The target is an antibiotic biosynthesis monooxygenase from a Geodermatophilaceae bacterium, possibly just one domain of it. The site ran along a helical stretch and into the adjoining loop and strand.

Target sequence: MIIVLAQASARPEHRDALAEALTRASVTSRNDPGCLAYSFHSDVEDANAFTSIERWENREDLDAHLATPHVAELIGGLQGKVTGPPVITVYEVSSSSVVG

Starting nanobody (VHH), 125 residues: EVQLVESGGGLVQPGGSLRLSCAASGFDESLIVMAWFRQAPGKEREGVSGINLKNGKTYYADSVKGRFTISSDNAKNTVYLQMNSLRPEDTAVYYCARGLLVVGGILNPNYVWYWGKGTLVTVSS

The predicted pose of the binder on its target:
């Protein structure tokens, strides 16, 4: 199982447009094979800061997702709307359990 | 902010060689790919070669495999493209690119964050 965090900060004048694009990207991404969970979150201390929290079955499914036209269009459309390149971090999960 | 400066373009006869350089100034650690794209007159910009700066993995378009070699000098923040056995169809403006990732071995311009201004390579008798 793979966890992905994708982080980007909107330029203030583009924040709402970016939030809409990220909402659509989340809906589309949940339909990609191997997607177990996908959502974008706004930072409560910085409304311009967005983080995705994603879970993928395996690395192959994540790579296939990243190769789709809809991801390429999302990434290509970020320039000018964000303060810098997105940071995308992949975590390979060795184990997980519910606290208790 | 990243700035990319290409050099090494020029006129060369078919079968000749050129070595392109791309010097990067400014750095963003999330942009781990350096690549070369090219654009011939009247055609779309296409990926030529790329390198992952973290792990050294290299990528080549089928049209240049065995003829072109990409390399990096991380101490100088510079990427090179050695182009051998040049053909007239290699004539194009070559652009250095800095990007987020390469997927499926394919260099997609939508993942490029910074572009250089380009250097012209002309292969002609």
């Amino acid at each position: 199982m793979i966890i992905v965090l994708a982080q980007a900060s909107a330029r203030p004048e583009h924040r709402d447009a970016l939030a809409e694009a990220l909402t659509r990207a989340s809906v589309t991404s949940r339909n990609d094979p191997g997607c177990l969970a996908y959502s974008f979150h706004s930072d409560v201390e910085d409304a311009n800061a967005f983080t995705s929290i994603e879970r993928w079955e395996n690395r192959e499914d994540l790579d296939a997702h990243l190769a789709t036209p809809h991801v390429a269009e999302l990434i290509g459309g970020l320039q000018g709307k964000v303060t810098g390149p997105p940071v995308i971090t992949v975590y390979e999960v060795s184990s997980s359990s519910v606290v208790g | 902010e990243v700035q990319l400066v290409e050099s090494g373009g020029g006129l060369v006869q078919p079968g000749g060689s050129l070595r392109l350089s791309c010097a990067a100034s400014g750095f963003d650690e999330s942009l781990i790919v350096m690549a070369w794209f090219r654009q011939a007159p009247g055609k779309e910009r296409e990926g030529v070669s790329g390198i992952n700066l973290k792990n050294g993995k290299t990528y080549y378009a089928d049209s240049v495999k065995g003829r072109f070699t990409i390399s990096s000098d991380n101490a100088k923040n510079t990427v090179y493209l050695q182009m051998n056995s040049l053909r007239p169809e290699d004539t194009a403006v070559y652009y250095c690119a800095r990007g987020l990732l390469v997927v499926g071995g394919i260099l997609n311009p939508n993942y490029v964050w910074y572009w250089g201004k380009g250097t012209l390579v002309t292969v002609s008798s």

Numbering is sequential along each chain rather than by an antibody scheme. Residues named between 59 and 88 are the target's, while those at 28–32 (CDR1) and 99–114 (CDR3) are the binder's. Every structure, gain, loss and tie below was a computational estimate, not a measurement. Each design was made from the baseline, meaning the best design up to that point.

## Design 1: S30A, Y111D

Binder S30 rested on target V87, while Y111 lay against A72 and I75 and hydrogen-bonded to the L66 backbone. After these swaps, the binder was predicted to hold on far more loosely than the baseline. No reliable pose emerged. I suspect the cost of putting a charge where a ring had covered nonpolar surface, though S30A may have contributed.

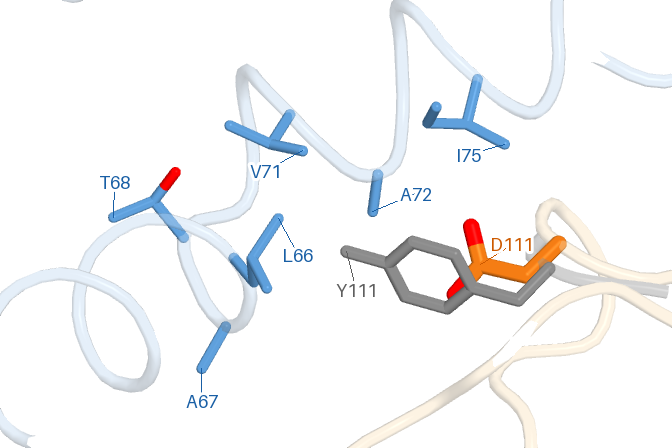
Y111D laid onto the earlier pose near target L66, A72 and I75, with the old side chain gray, the new one orange and target residues blue. Throughout, dashed lines are the polar contacts of just the one model drawn; the discussion ignores those that don't recur across predictions.

## Design 2: S30V, L101F, N110R

S30 touched target V87, L101 touched L66, and N110 sat against A72 and G76, hydrogen-bonding to the A72 backbone. I'd call this set a heavy loser for predicted binding. V30 kept its contact, but F101 only grazed L66, and R110 skimmed G76, G77 and Q79 without the hydrogen bond. W113 also lost its backbone bond to Q79. Arginine was perhaps too long for asparagine's spot against the helix.

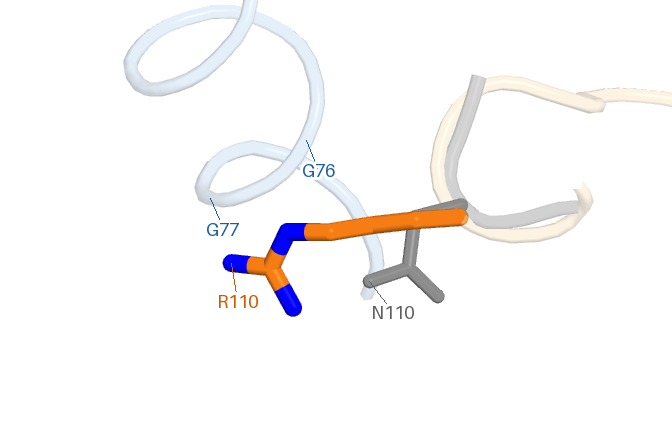
N110R near target G76 and G77, with the old binder laid onto the new pose.

## Design 3: L101F, G104R

L101 leaned on target L66, and G104 had no steady contact. Of the two, baseline and variant, the better predicted binder was the variant, so both swaps were carried forward. F101 reached I75 as well as L66, and R104 settled against A64. Each plausibly covered more nonpolar surface, so neither gets sole credit.

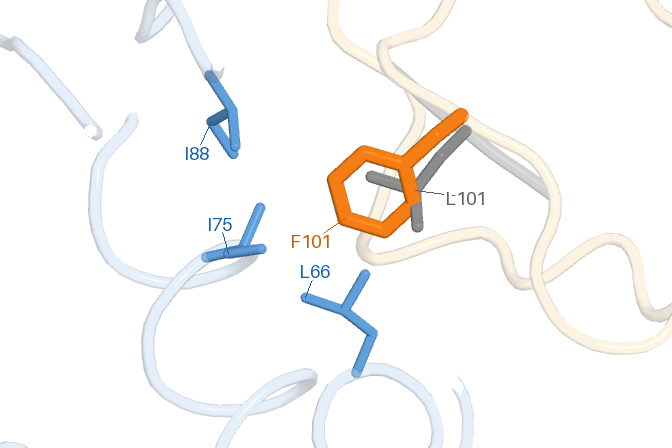
L101F beside target L66, I75 and I88.

## Design 4: F101R, Y111F

F101 contacted target L66 and I75, and Y111 had its L66 backbone bond and its contacts with A72 and I75. Modelled binding strength came out lower than the baseline's. R101 still touched L66 but sat near target R59, a likely source of charge repulsion. F111 kept the packing without the hydrogen bond. Elsewhere, L100 gained I75 and V103 lost L66.

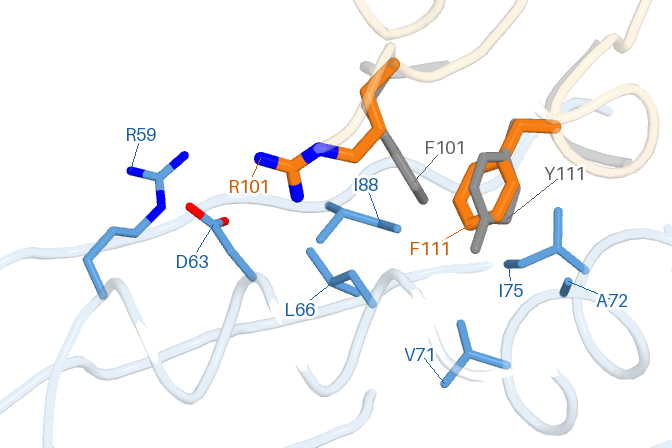
Y111F and F101R among target R59, L66, A72 and I75.

## Design 5: Y111S, Y114F

Y111 was bonded to the target's L66 backbone and covered A72 and I75, while Y114 only brushed Q79. Predicted affinity worsened sharply. S111 hardly reached I75, F114 made no lasting contact, and the N110–A72 and W113–Q79 hydrogen bonds both went. Serine was probably too small to replace the ring, leaving its neighbours poorly seated.

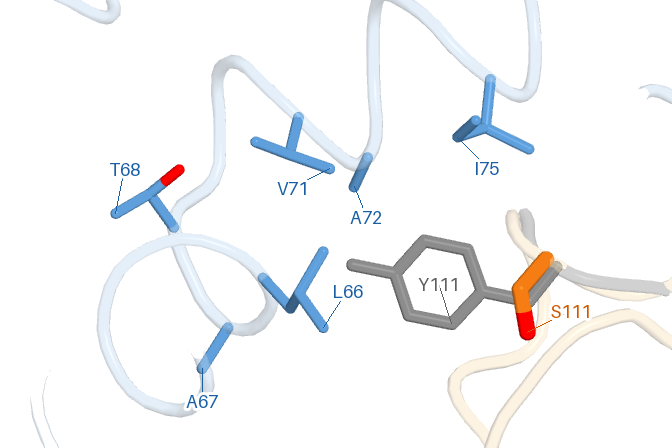
Y111S near target L66, A72 and I75.

## Design 6: N110H, W113N

N110 held the target's A72 backbone. W113 spread across L78, Q79, V82, G84, P85 and P86, with a backbone bond to Q79. By the prediction, this variant should bind far less tightly than the baseline. It had no dependable pose to inspect, but a small polar asparagine could hardly cover what tryptophan had, and histidine may not have reproduced the N110 bond.

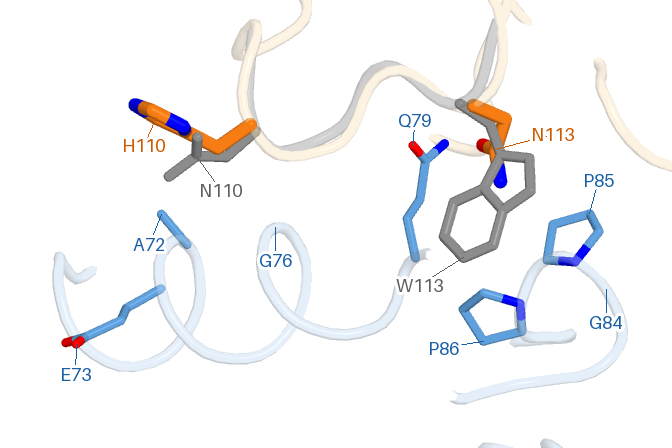
W113N and N110H laid onto the earlier pose near target A72, G76, Q79, P85 and P86.

## Design 7: L100T, F101I

L100 sat on target P86, and F101 on L66 and I75. With these swaps, the modelled grip was much looser than the baseline's. T100 lost steady contact and I101 scarcely met L66. Y111 traded A72 for V71, and N110 lost its hydrogen bond. Both new side chains branch close to the backbone, which may have limited their reach.

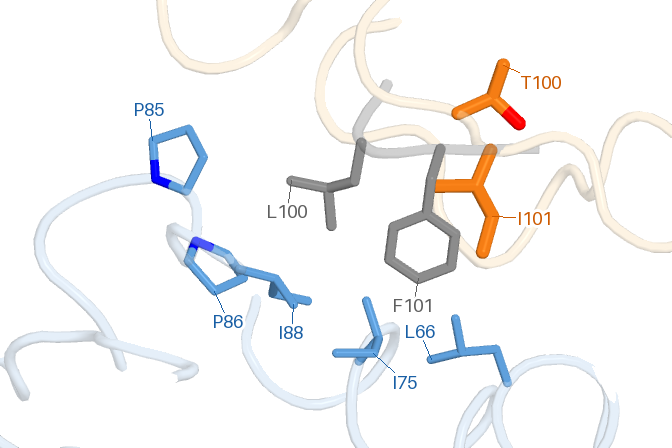
F101I and L100T facing target L66, I75 and P86.

## Design 8: I106V, Y111F

I106 had no steady target contact, while Y111 bonded to the L66 backbone and lay on A72 and I75. I'd call this pair a predicted winner, and both swaps joined the baseline. V106 still made no contact, and F111 kept A72 and I75 without the hydrogen bond. The hydroxyl was apparently dispensable, perhaps because its bond did not repay the cost of shedding water. The contacts alone don't explain the gain or say which swap supplied it.

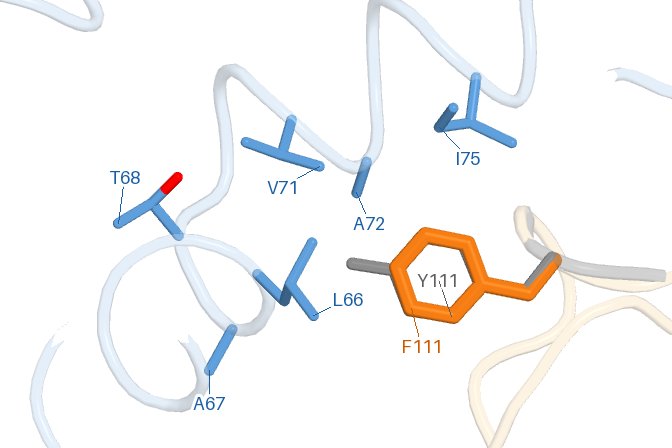
Y111F beside target L66, A72 and I75.

## Design 9: F101L, R104G, F111Y

In this baseline, F101 lightly touched target L66 and I88, R104 rested on A64, and F111 lay on A72 and I75. Between baseline and variant, the calculation preferred the baseline. Y111 regained its L66 bond, but L101 and G104 made no steady contact, and V103 lost D63. This was the starting sequence plus I106V, so that swap alone did not account for the progress so far.

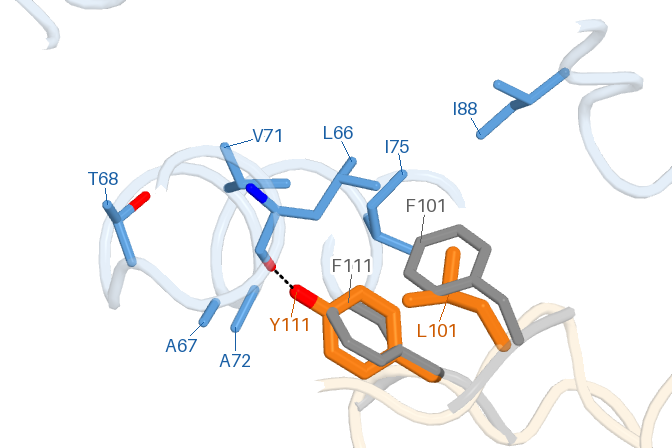
F111Y and F101L near target L66, A72, I75 and I88.

## Design 10: L31N, L100I

Binder L31 and L100 sat on target P85 and P86, respectively. Computed binding strength fell far below the baseline's. Neither replacement kept a steady contact, and N110 lost its A72 bond, although R104 picked up D63 and F111 picked up V71. Proline rings offer nonpolar surface, which likely suited neither a polar amide nor isoleucine's different branching.

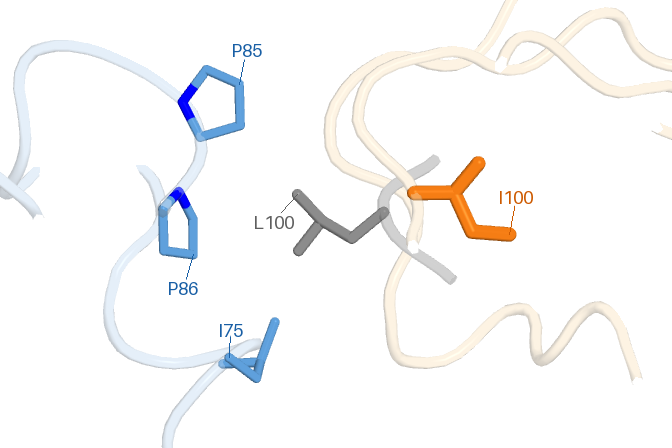
L100I near target I75, P85 and P86.

## Design 11: L31M, F101M, F111L

L31 touched target P85, F101 grazed L66 and I88, and F111 covered A72 and I75. Expected affinity dropped steeply. M31 reached both P85 and P86, Y114 gained P85, and L111 kept its partners. However, M101 had no steady contact, L100 left P86, and N110 lost its bond. The two rings may have braced the loop in a way that more flexible side chains could not.

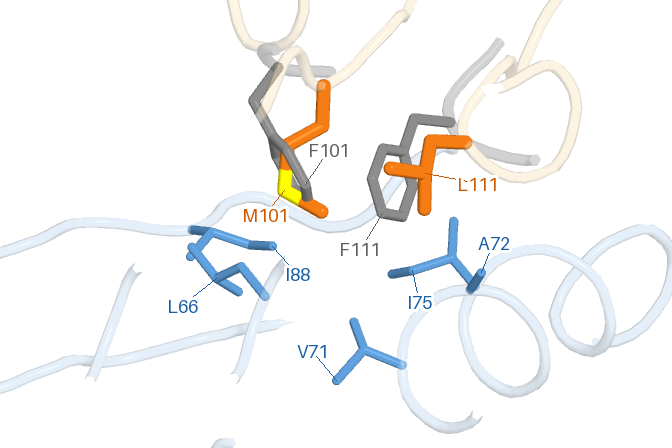
F111L and F101M near target L66, A72, I75 and I88.

## Design 12: L100I, F111M

L100 lay against target P86, and F111 against A72 and I75. This variant should, by the model, bind much more weakly than the baseline. M111 retained both partners, but I100 again missed P86. N110 came off A72 altogether, and D28 left P85. Staying hydrophobic was not enough, which suggests that shape mattered at one or both positions.

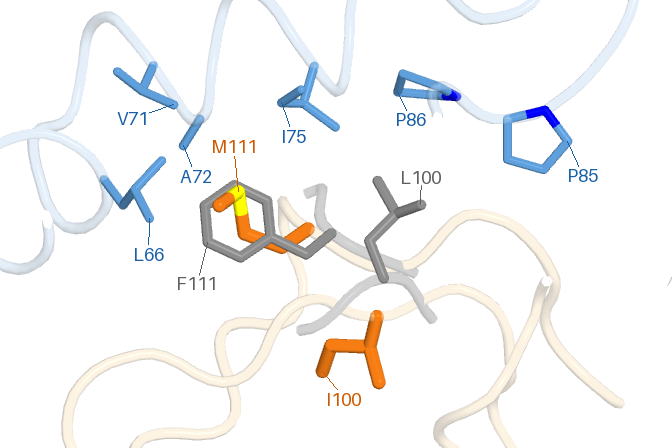
F111M and L100I near target A72, I75 and P86.

## Design 13: D28S, F101H, N110T

D28 rested on target P85, F101 brushed L66 and I88, and N110 bonded to the A72 backbone and touched G76. After the swaps, the predicted hold was far looser. S28 only skimmed P85, H101 lost steady contact, and T110 touched A72 without bonding, probably being too short. The R104–A64 contact and W113–Q79 bond also went. A new S30 bond to the P86 backbone and a V102 contact with L66 did not compensate.

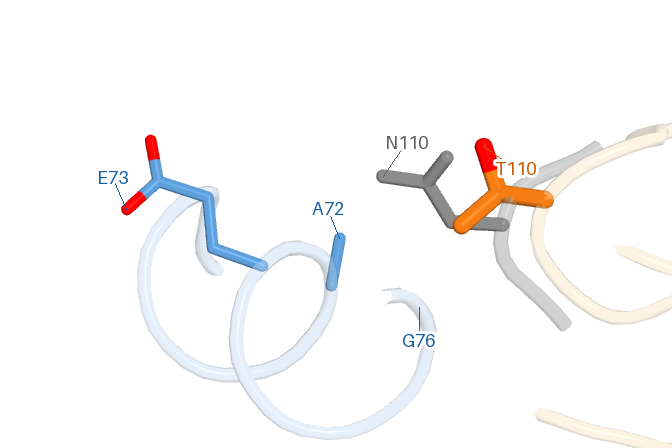
N110T beside target A72, E73 and G76.

## Design 14: S30T, V103L, W113F

S30 touched target V87, V103 sat on D63, L66 and A67, and W113 spanned its patch from L78 to P86. I'd call this trio a big loser in the prediction. T30 kept V87, L103 lost D63, and L100 gained I75. F113 touched I75, Q79, P85 and P86 but gave up L78, V82, G84 and the backbone bond. The smaller ring is my main suspect, though it was not tested alone.

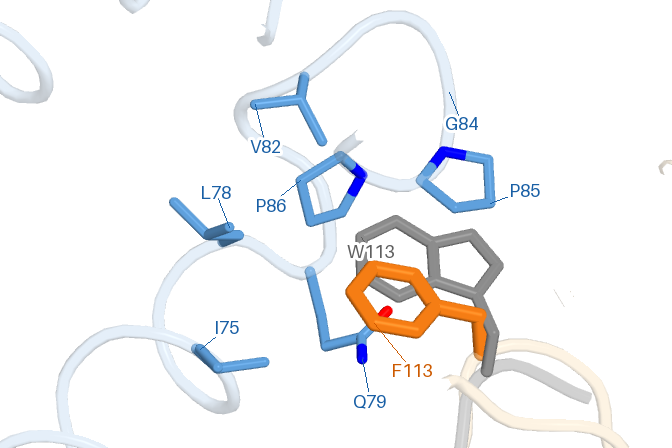
W113F among target I75, L78, Q79, V82, P85 and P86.

## Design 15: G99S, F101L, V103P

G99 had no steady contact, F101 grazed target L66 and I88, and V103 met D63, L66 and A67. Of the two, the baseline was by far the better predicted binder. S99 and L101 made no lasting contact, and P103 lost A67. V102 gained L66, but R104 left A64 and W113 lost its Q79 bond. Proline's restricted backbone may have reshaped the loop.

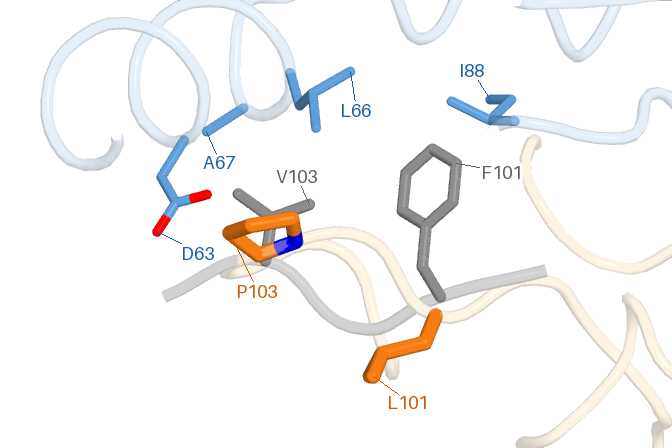
V103P and F101L near target D63, L66, A67 and I88.

## Design 16: V103E, R104H

V103 lay on target D63, L66 and A67, with R104 next door on A64. Modelled binding strength was far below the baseline's. Neither new residue held a contact, and S30 lost V87. Glutamate was likely a poor match for a nonpolar spot near the acidic E60 and D63, and histidine lacks arginine's reach.

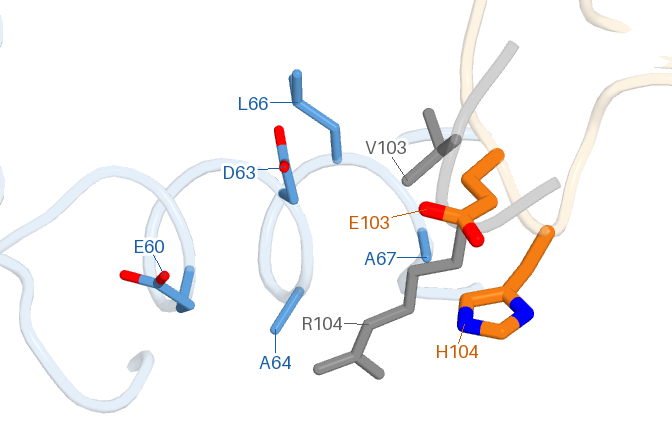
V103E and R104H near target E60, D63, A64, L66 and A67.

## Design 17: I32P, G99M, V103A

Neither I32 nor G99 had a steady target contact, while V103 touched D63, L66 and A67. Predicted affinity improved, and all three swaps were carried forward. P32 and M99 stayed off the target, and A103 kept L66 and A67. F101 firmed up on L66, R104 gained A67 and F111 gained V71, while D28 eased off P85. Alanine may have let the loop sit closer, or the other two swaps may have steadied the binder's loops.

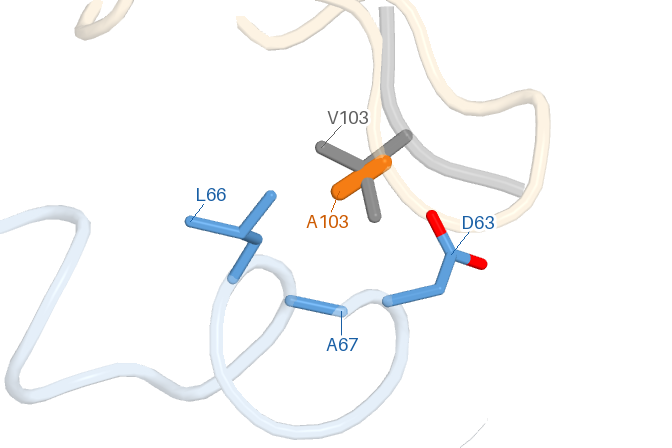
V103A beside target D63, L66 and A67.

## Design 18: A103V, V112Q

A103 sat against target L66 and A67, and V112 only brushed Q79. The variant was expected to bind far less tightly than the baseline, and it gave no trustworthy pose. Valine had worked at 103 in earlier baselines, so either it no longer fitted beside P32 and M99, or V112 had been supporting the loop. The contacts couldn't settle this.

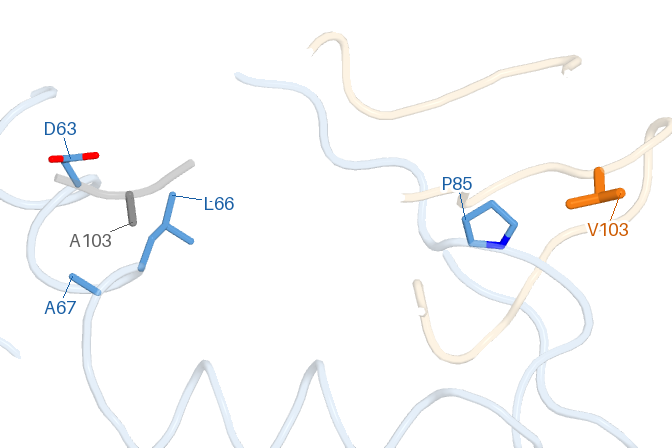
A103V laid onto the earlier pose near target D63, L66, A67 and P85.

## Design 19: D28E, L31V

D28 grazed target P85, and L31 rested on it. After these swaps, the binder was predicted to hold on about as tightly as the baseline, which stayed in place. E28 still grazed P85, V31 kept the contact, and S30 also reached it. This edge of the interface seemed to tolerate conservative changes.

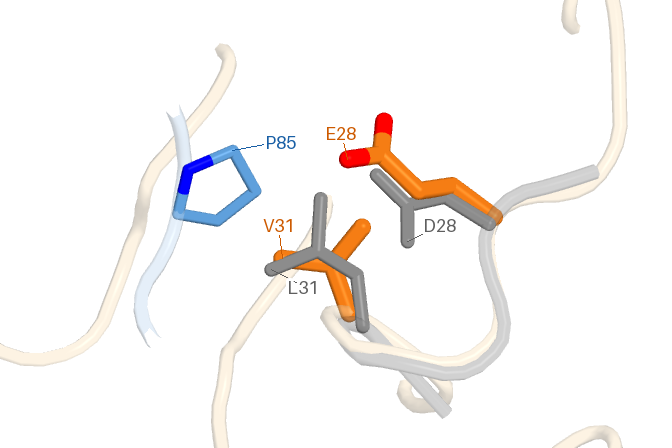
L31V and D28E beside target P85.

## What the predictions favored

The best overall was design 17, carrying I32P, G99M, L101F, V103A, G104R, I106V and Y111F. It was predicted to bind far better than the start, with a confidently modelled interface.

Final sequence: EVQLVESGGGLVQPGGSLRLSCAASGFDESLPVMAWFRQAPGKEREGVSGINLKNGKTYYADSVKGRFTISSDNAKNTVYLQMNSLRPEDTAVYYCARMLFVARGVLNPNFVWYWGKGTLVTVSS

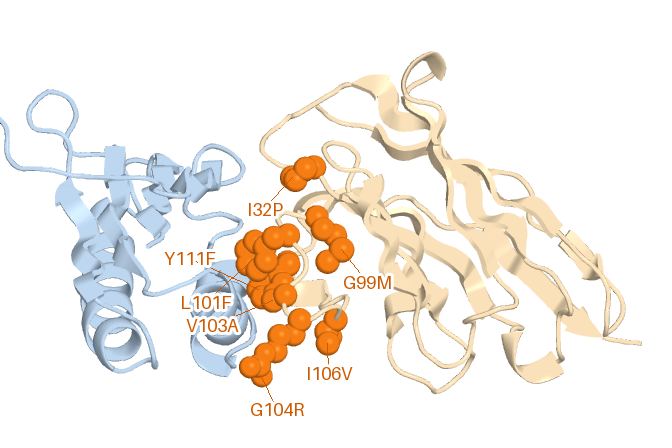
The whole final complex, with the target pale blue, the binder pale orange and side chains that differ from the start as orange spheres.

The predictions favored a mostly nonpolar CDR3 surface, although swaps always came in groups, so each preference is an inference. Tryptophan at 113 covered the target's patch from L78 to P86 and made a backbone bond to Q79. Asparagine at 110 bonded to the A72 backbone. Phenylalanine suited 111, against V71, A72 and I75, and also 101, against L66 and I88.

Around those, the models favored leucine at 100 on P86, a small nonpolar residue at 103 on L66 and A67, and arginine at 104, lying along A64 and A67 with its backbone bonded to D63. In CDR1, serine at 30 met V87, and leucine or valine at 31 covered P85.

The predictions argued against replacing N110 or L100, shrinking W113, or losing the ring at 111. They also disfavored positive charge at 101 near target R59, and negative charge at 103 or 111. An extra hydrogen bond was no guarantee of improvement, and designs that lost the N110–A72 or W113–Q79 bond were consistently predicted to bind far worse.